The target is a DUF1905 domain-containing protein from Actinomycetes.

Target sequence: MYSFTARVWEHEGAGAWHFLSVPEAVADEIEEKYGHRTTGFGAVKVRVRIGGSRWSTSLFPDKGRGTYVLPVKKAVRTAEGLADGSTAAVELEVAM

Starting nanobody, numbered sequentially along the chain: EVQLVESGGGLVQAGGSLRLSCVASGITGGLEFMAWYRQPPGNERDWVATIIGSATFYADSVKGRFTVSRDNAKNTLYLQMNSLEPEDTATYYCWDEDRKIWGQGTLVTVSS

A model of the two together, with the target as the first chain:
């Protein structure tokens, strides 16, 4: 279980998907604990909670940002009142 | 009712290129959150690439060589594979994250 806050950002273009970046310290812990598994660094399956919303998704590596990014689907954004620039409190558990 | 059908696999020499297609049928709505996975012979299924809206993400082993794209008018997901290596030999699968369905796979064999 990992807990952190992160800023939600819109990926380029109107109507585009939104993401948040996992803080470097948390990303390093995840990679250290899970990154040696089978095929090396890749997508990490997770269960996520923001506010009252719980769902499953994946963290995707973003070498340009030096961390993982988490997609925040529209249903969650609507339910939790999140937009580009919002700060979200995230609870995250790696799923196997 | 909803089905994903991959095609475009085959035998190719190292250094060559292939384009895989994944055609979705029976859908109502777009292919917003889609991925490619691959399963090398005798191994587990590995993540290759994901497209979410306009954002794309790649496994380190394929970054710079593979490009995922989508044509919503044709309900088709693509994987352009360039500079292929023998290690890319695998059955390639299309995955729809929103609908939680897999395609049946298309075999890619890269010879040296």
């Amino acid at each position: 279980m990992y807990s952190f806050t992160a800023r939600v950002w819109e990926h380029e273009g109107a109507g585009a998907w939104h993401f948040l970046s996992v803080p470097e310290a948390v990303a390093d812990e995840i990679e250290e604990k899970y990154g040696h598994r089978t095929t090396g660094f890749g997508a990490v399956k997770v269960r996520v909670r923001i506010g009252g919303s719980r769902w499953s998704t994946s963290l995707f590596p973003d070498k340009g940002r030096g961390t993982y990014v988490l997609p925040v689907k529209k249903a969650v954004r609507t339910a939790e009142g999140l937009a580009d620039g919002s700060t979200a409190a995230v609870e995250l558990e790696v799923a196997m | 009712e909803v089905q994903l059908v991959e095609s475009g696999g085959g035998l190719v020499q190292a250094g060559g290129s292939l384009r895989l297609s994944c055609v979705a049928s029976g859908i109502t709505g777009g292919l917003e959150f889609m991925a490619w996975y691959r399963q090398p012979p005798g191994n587990e299924r590995d993540w290759v690439a994901t497209i979410i809206g306009s954002a794309t993400f790649y496994a380190d082993s394929v970054k710079g060589r593979f490009t995922v794209s989508r044509d919503n008018a044709k309900n088709t997901l693509y994987l352009q594979m360039n500079s292929l290596e023998p290690e890319d030999t695998a059955t390639y699968y299309c995955w729809d994250e929103d609908r939680k369905i897999w395609g049946q796979g298309t075999l890619v064999t890269v010879s040296s």

All structures and binding outcomes here were predicted by computation, and none was measured.

The first step made two substitutions in the starting binder, the initial reference: A55V in CDR2 and E97D in CDR3. A55 lay against target H11 and F19, while E97 grazed target S56 and T57. The predicted interaction was essentially unaffected, so the reference stayed. V55 kept alanine's partners, suggesting room for a slightly larger side chain, and D97 only brushed S56.

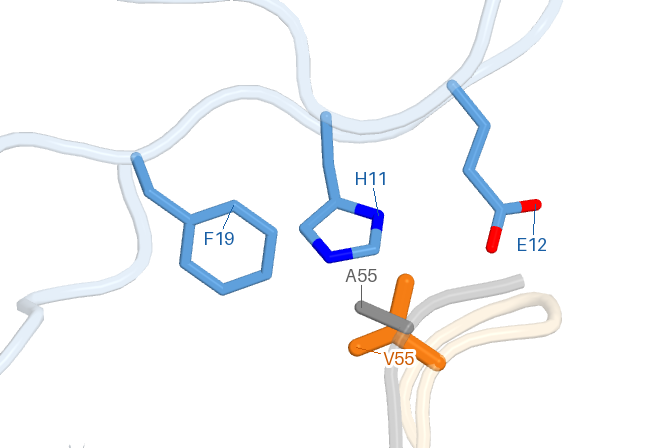
A55V beside target H11, E12 and F19, with the old side chain gray, the new one orange and target residues blue. Each close-up shows one of several predicted models, with close polar atoms joined by dashes; the text counts only contacts that most of the models share.

Next came I52R and F57Y, both in CDR2. I52 nestled among target W17, F19, F60 and P71, and F57 rested on target F19, F60 and V69. This variant fell far short of the reference in predicted binding and had no reliable pose. A long, charged arginine probably suited the nonpolar patch poorly, though the tyrosine may have contributed.

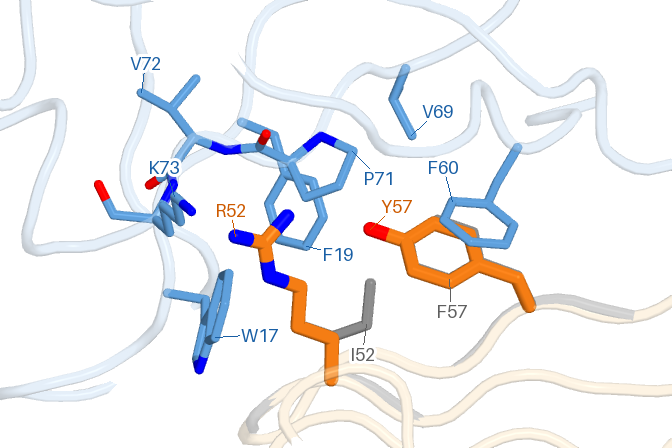
I52R and F57Y laid onto the earlier pose, near target W17, F19, F60, V69 and P71.

G53F in CDR2 was paired with E97T. G53 had only skimmed target W17, and E97 target S56 and T57. The result was a large predicted loss, with no dependable placement of the binder. A bulky ring replacing glycine may have crowded W17 or strained the loop, but its effect could not be separated from the threonine's.

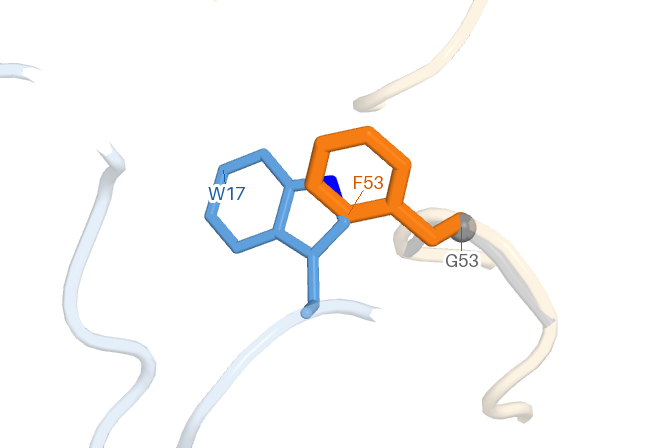
G53F laid onto the earlier pose, beside target W17.

The following step combined T50M and A55S in CDR2, where T50 touched target F60 and A55 touched target H11 and F19. Predicted binding strength shrank sharply, and the pose became uncertain. Methionine may have been too long for the space beside F60, or serine too polar beside F19.

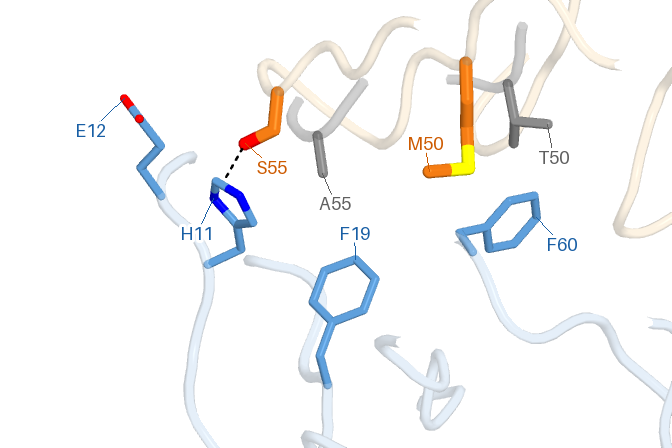
A55S and T50M with target H11, E12, F19 and F60.

E97D was then tested alone, shortening the glutamate that grazed target S56 and T57. Predicted affinity was maintained, and the reference was kept. D97 made no lasting contact, suggesting that the glutamate's reach added little at this stage.

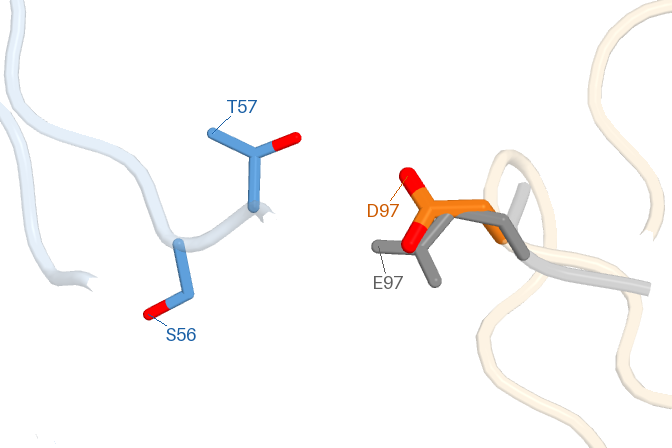
E97D near target S56 and T57.

I52Y replaced the isoleucine lying among target W17, F19, F60 and P71. The modelled interface became much weaker, and no convincing pose emerged. Aromatic neighbors do not guarantee room for another ring, and tyrosine was probably too large here.

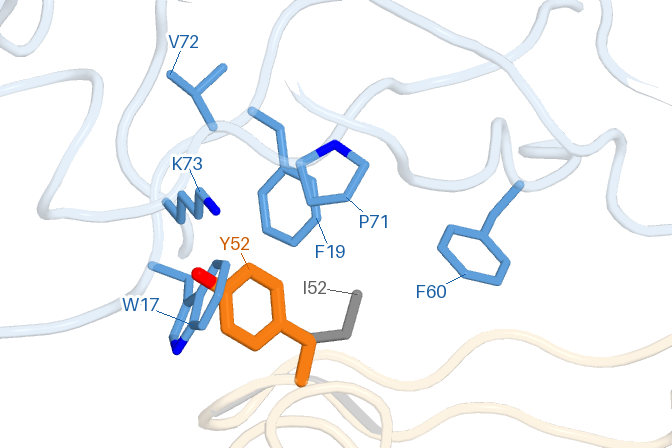
I52Y laid onto the earlier pose, among target W17, F19, F60 and P71.

The next step joined I52V, at the same site, with A55V, where alanine met target H11 and F19. The predicted interaction benefited, and this variant became the reference. V52 kept W17 and F19 but released F60 and P71, while V55 retained H11 and F19.

Elsewhere, binder Y37 and K100 gained hydrogen bonds to target K45 and the S56 backbone, respectively, and binder E97 settled against target T57. Binder S54 lost its hydrogen bond to target H11. The same hydrogen-bond changes had brought no gain in the first step, so they hardly explained this one. The smaller V52 may have let the binder seat better, though it was never tested alone.

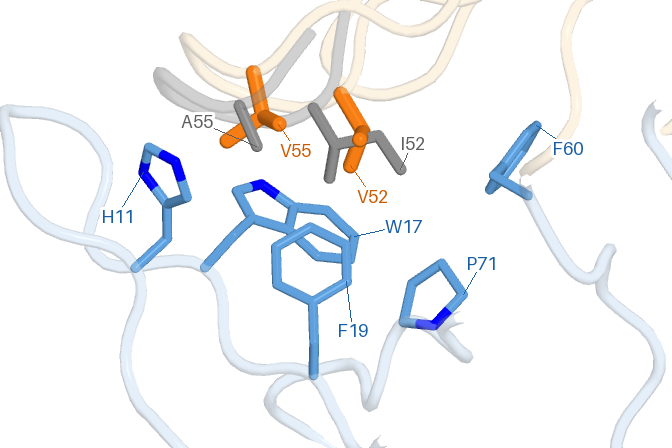
I52V and A55V with target H11, W17, F19, F60 and P71.

K100Y changed the CDR3 lysine that hydrogen-bonded to the backbone of target S56. It outperformed the reference in predicted binding and took its place. Y100 kept that bond and also lay against S56, so the ring probably added useful contact with this strand. The gain came despite the loss of a hydrogen bond between binder E32 and target W17.

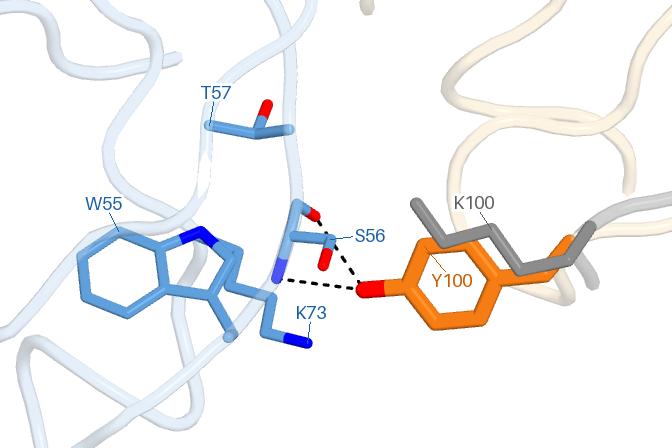
K100Y near target W55, S56, T57 and K73.

T50S removed a methyl group from the threonine touching target F60. The prediction showed rough parity, and the substitution was not carried forward. S50 still touched F60, and binder S54 picked up target A14. The methyl appeared dispensable.

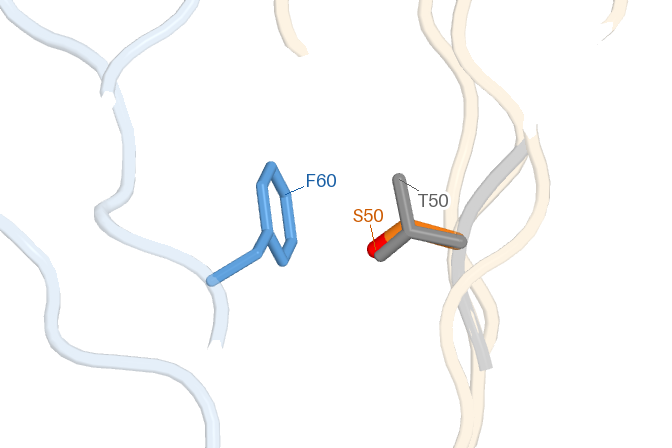
T50S beside target F60.

T50M returned, this time with W95Q in CDR3. T50 sat against target F60, and W95 made glancing contact with target K45. Predicted binding strength dropped steeply, leaving no trustworthy pose. Both methionine variants had now fared badly while serine was tolerated, hinting at limited space at position 50, although each carried a second substitution.

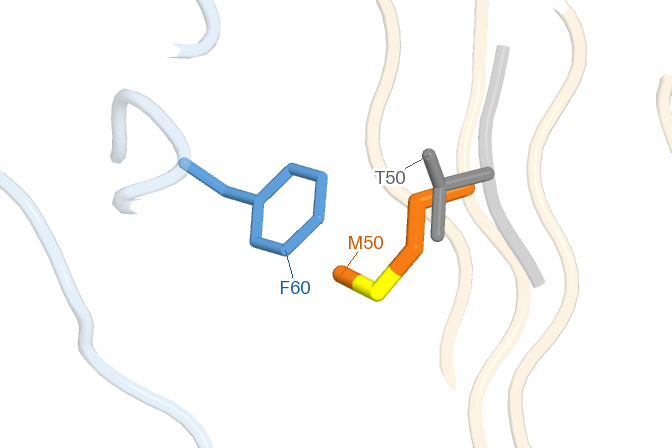
T50M beside target F60.

F57Y was next combined with Y100V. F57 covered target F19, F60 and V69, and Y100 lay against target S56 and bonded to its backbone. Predicted affinity decreased. Y57 kept F60 and V69 but lost F19, and V100 had no stable contact, although binder E32 regained its bond to target W17. Either loss could have accounted for the decline.

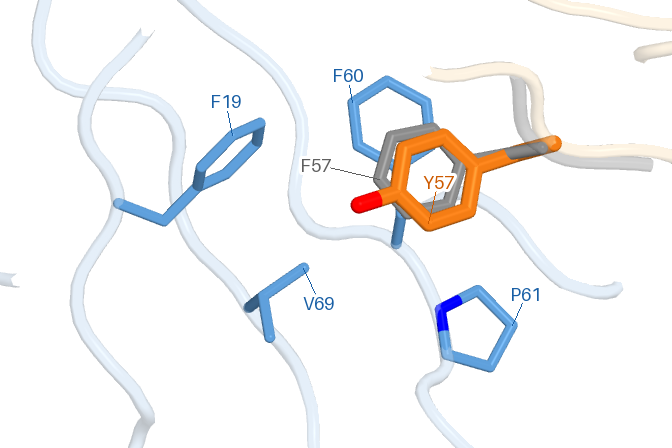
F57Y with target F19, F60, P61 and V69.

E97L replaced a glutamate that by now rested on target T57 and hydrogen-bonded to target S58, including its backbone. The modelled interface became far weaker, with no well-defined pose. Leucine's side chain cannot form hydrogen bonds, which likely mattered on this polar strand. Aspartate had been tolerated earlier, but it kept the charge and was tested before these bonds appeared.

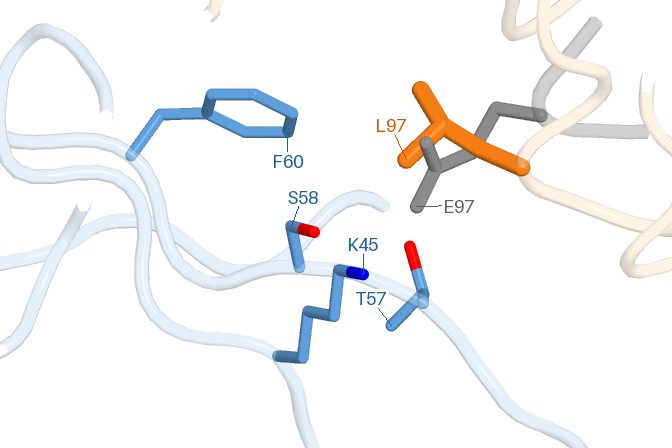
E97L near target K45, T57, S58 and F60.

W95E and D98L were made together in CDR3. W95 only brushed target K45, and D98 only brushed target W17 and K73. The predicted interaction benefited, making this the new reference. E95 formed a salt bridge with K45, while L98 pressed against W17 and K73.

Binder E97 also paired with K45, giving up T57 and the S58 backbone. Binder W102 came to rest on K45, Y37 lost its hydrogen bond there, and E32 bonded to target W17 again. Complementary charge and added nonpolar contact were both plausible causes, and neither substitution was isolated.

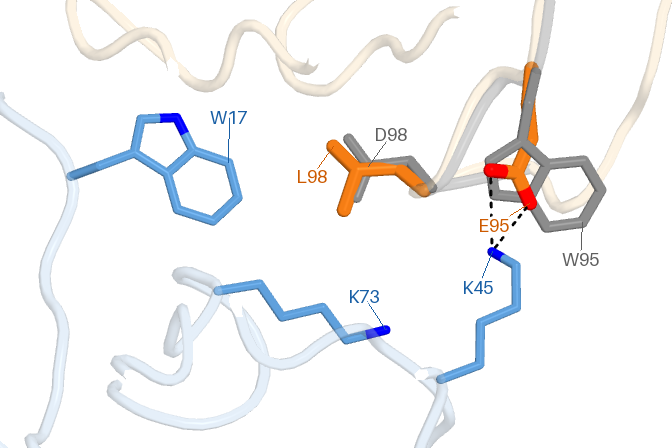
D98L and W95E with target W17, K45 and K73.

F33P replaced the CDR1 phenylalanine that contacted target W17, F60 and P71. This variant underperformed the reference by a wide margin in predicted binding, and its placement was unreliable. Proline probably could not fill the ring's space, and it may also have distorted the backbone.

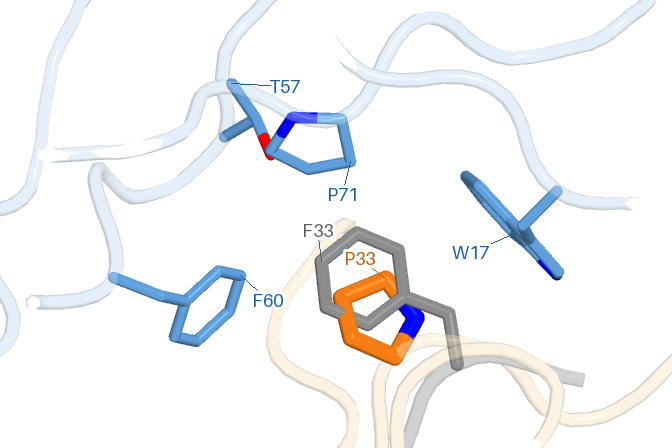
F33P among target W17, T57, F60 and P71.

E95D and L98A shortened the glutamate paired with target K45 and the leucine lying on target W17 and K73. The result was a large predicted loss. D95 kept the salt bridge, but A98 made no persistent contact. That pointed toward the missing leucine, though the shorter acid might also have paired less favorably.

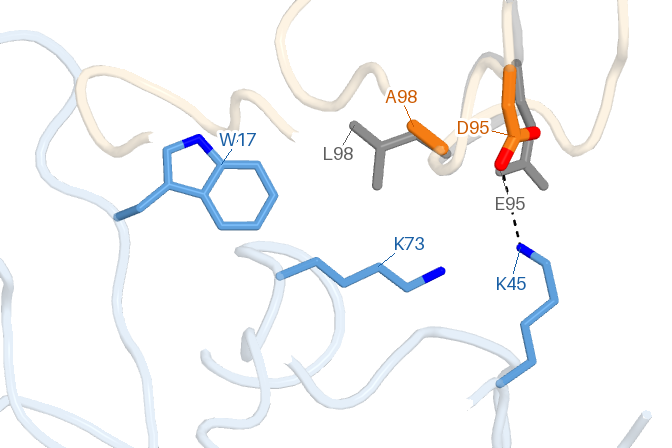
E95D and L98A with target W17, K45 and K73.

Another step coupled F57Y with Y100I, altering the rings that met target F19, F60 and V69 and target S56, respectively. Predicted binding strength shrank greatly, and no credible pose remained. Isoleucine may have substituted poorly for a flat ring, and the added hydroxyl at 57 may have been unwelcome among nonpolar residues. The contacts did not explain why this fared worse than the valine version.

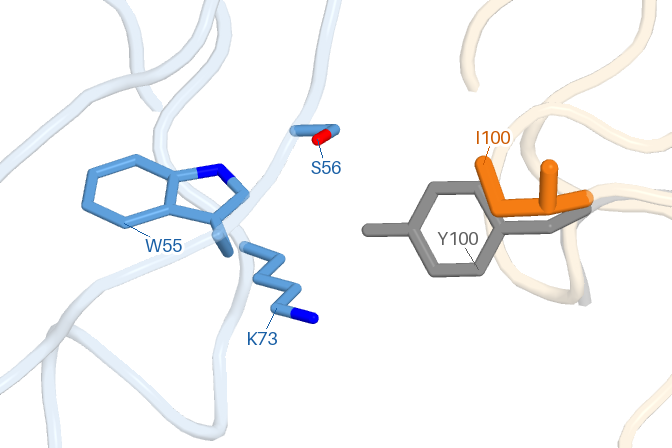
Y100I laid onto the earlier pose, near target W55, S56 and K73.

V52A was combined with E95W. V52 touched target W17 and F19, and E95 held a salt bridge to target K45. Predicted affinity decreased sharply, and the pose was uncertain. Tryptophan had been compatible with earlier references, so alanine may have left a gap at 52, compounding the removal of the charge.

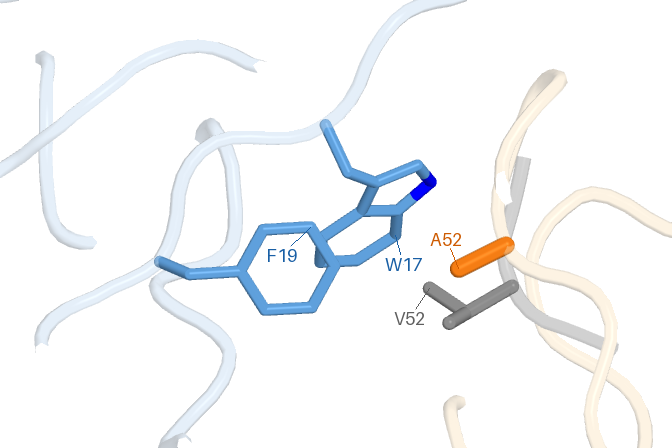
V52A beside target W17 and F19.

The best design overall carried I52V, A55V, W95E, D98L and K100Y. It was predicted to bind far better than the starting nanobody, with a confidently modelled interface.

Final sequence: EVQLVESGGGLVQAGGSLRLSCVASGITGGLEFMAWYRQPPGNERDWVATIVGSVTFYADSVKGRFTVSRDNAKNTLYLQMNSLEPEDTATYYCEDELRYIWGQGTLVTVSS

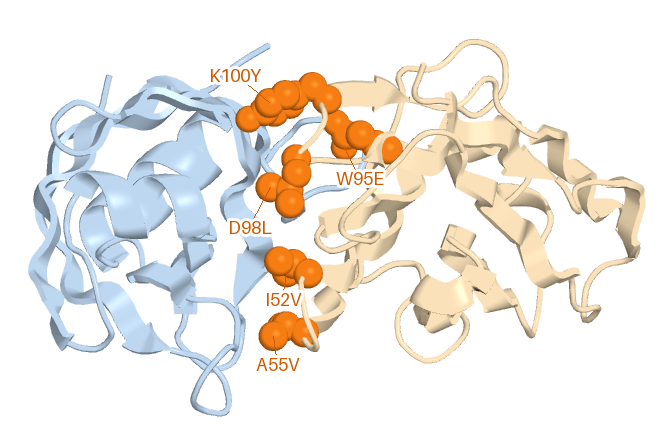
The final complex, with the target pale blue, the binder pale orange and side chains that differ from the start as orange spheres.

The predictions favored closely fitted nonpolar side chains over the target's W17, F19, F60, V69 and P71. On the binder, that meant phenylalanine at 33 and probably 57, a modest branched residue such as valine at 52, small threonine or serine at 50, and alanine or valine at 55. Leucine at 98 extended this coverage to target W17 and K73. Framework W47 on target F60 and P61, and D60 paired with target K63, were also part of the interface but were never varied.

On the polar side, the predictions favored acidic residues at binder 95 and 97, facing target K45 and S58, and tyrosine at 100 against target S56. They most clearly disfavored tyrosine at 52, proline at 33 and leucine at 97. Evidence from paired substitutions, which was less certain, also argued against arginine or alanine at 52, methionine at 50, a bulky residue at 53, tyrosine at 57, alanine at 98, and valine or isoleucine at 100.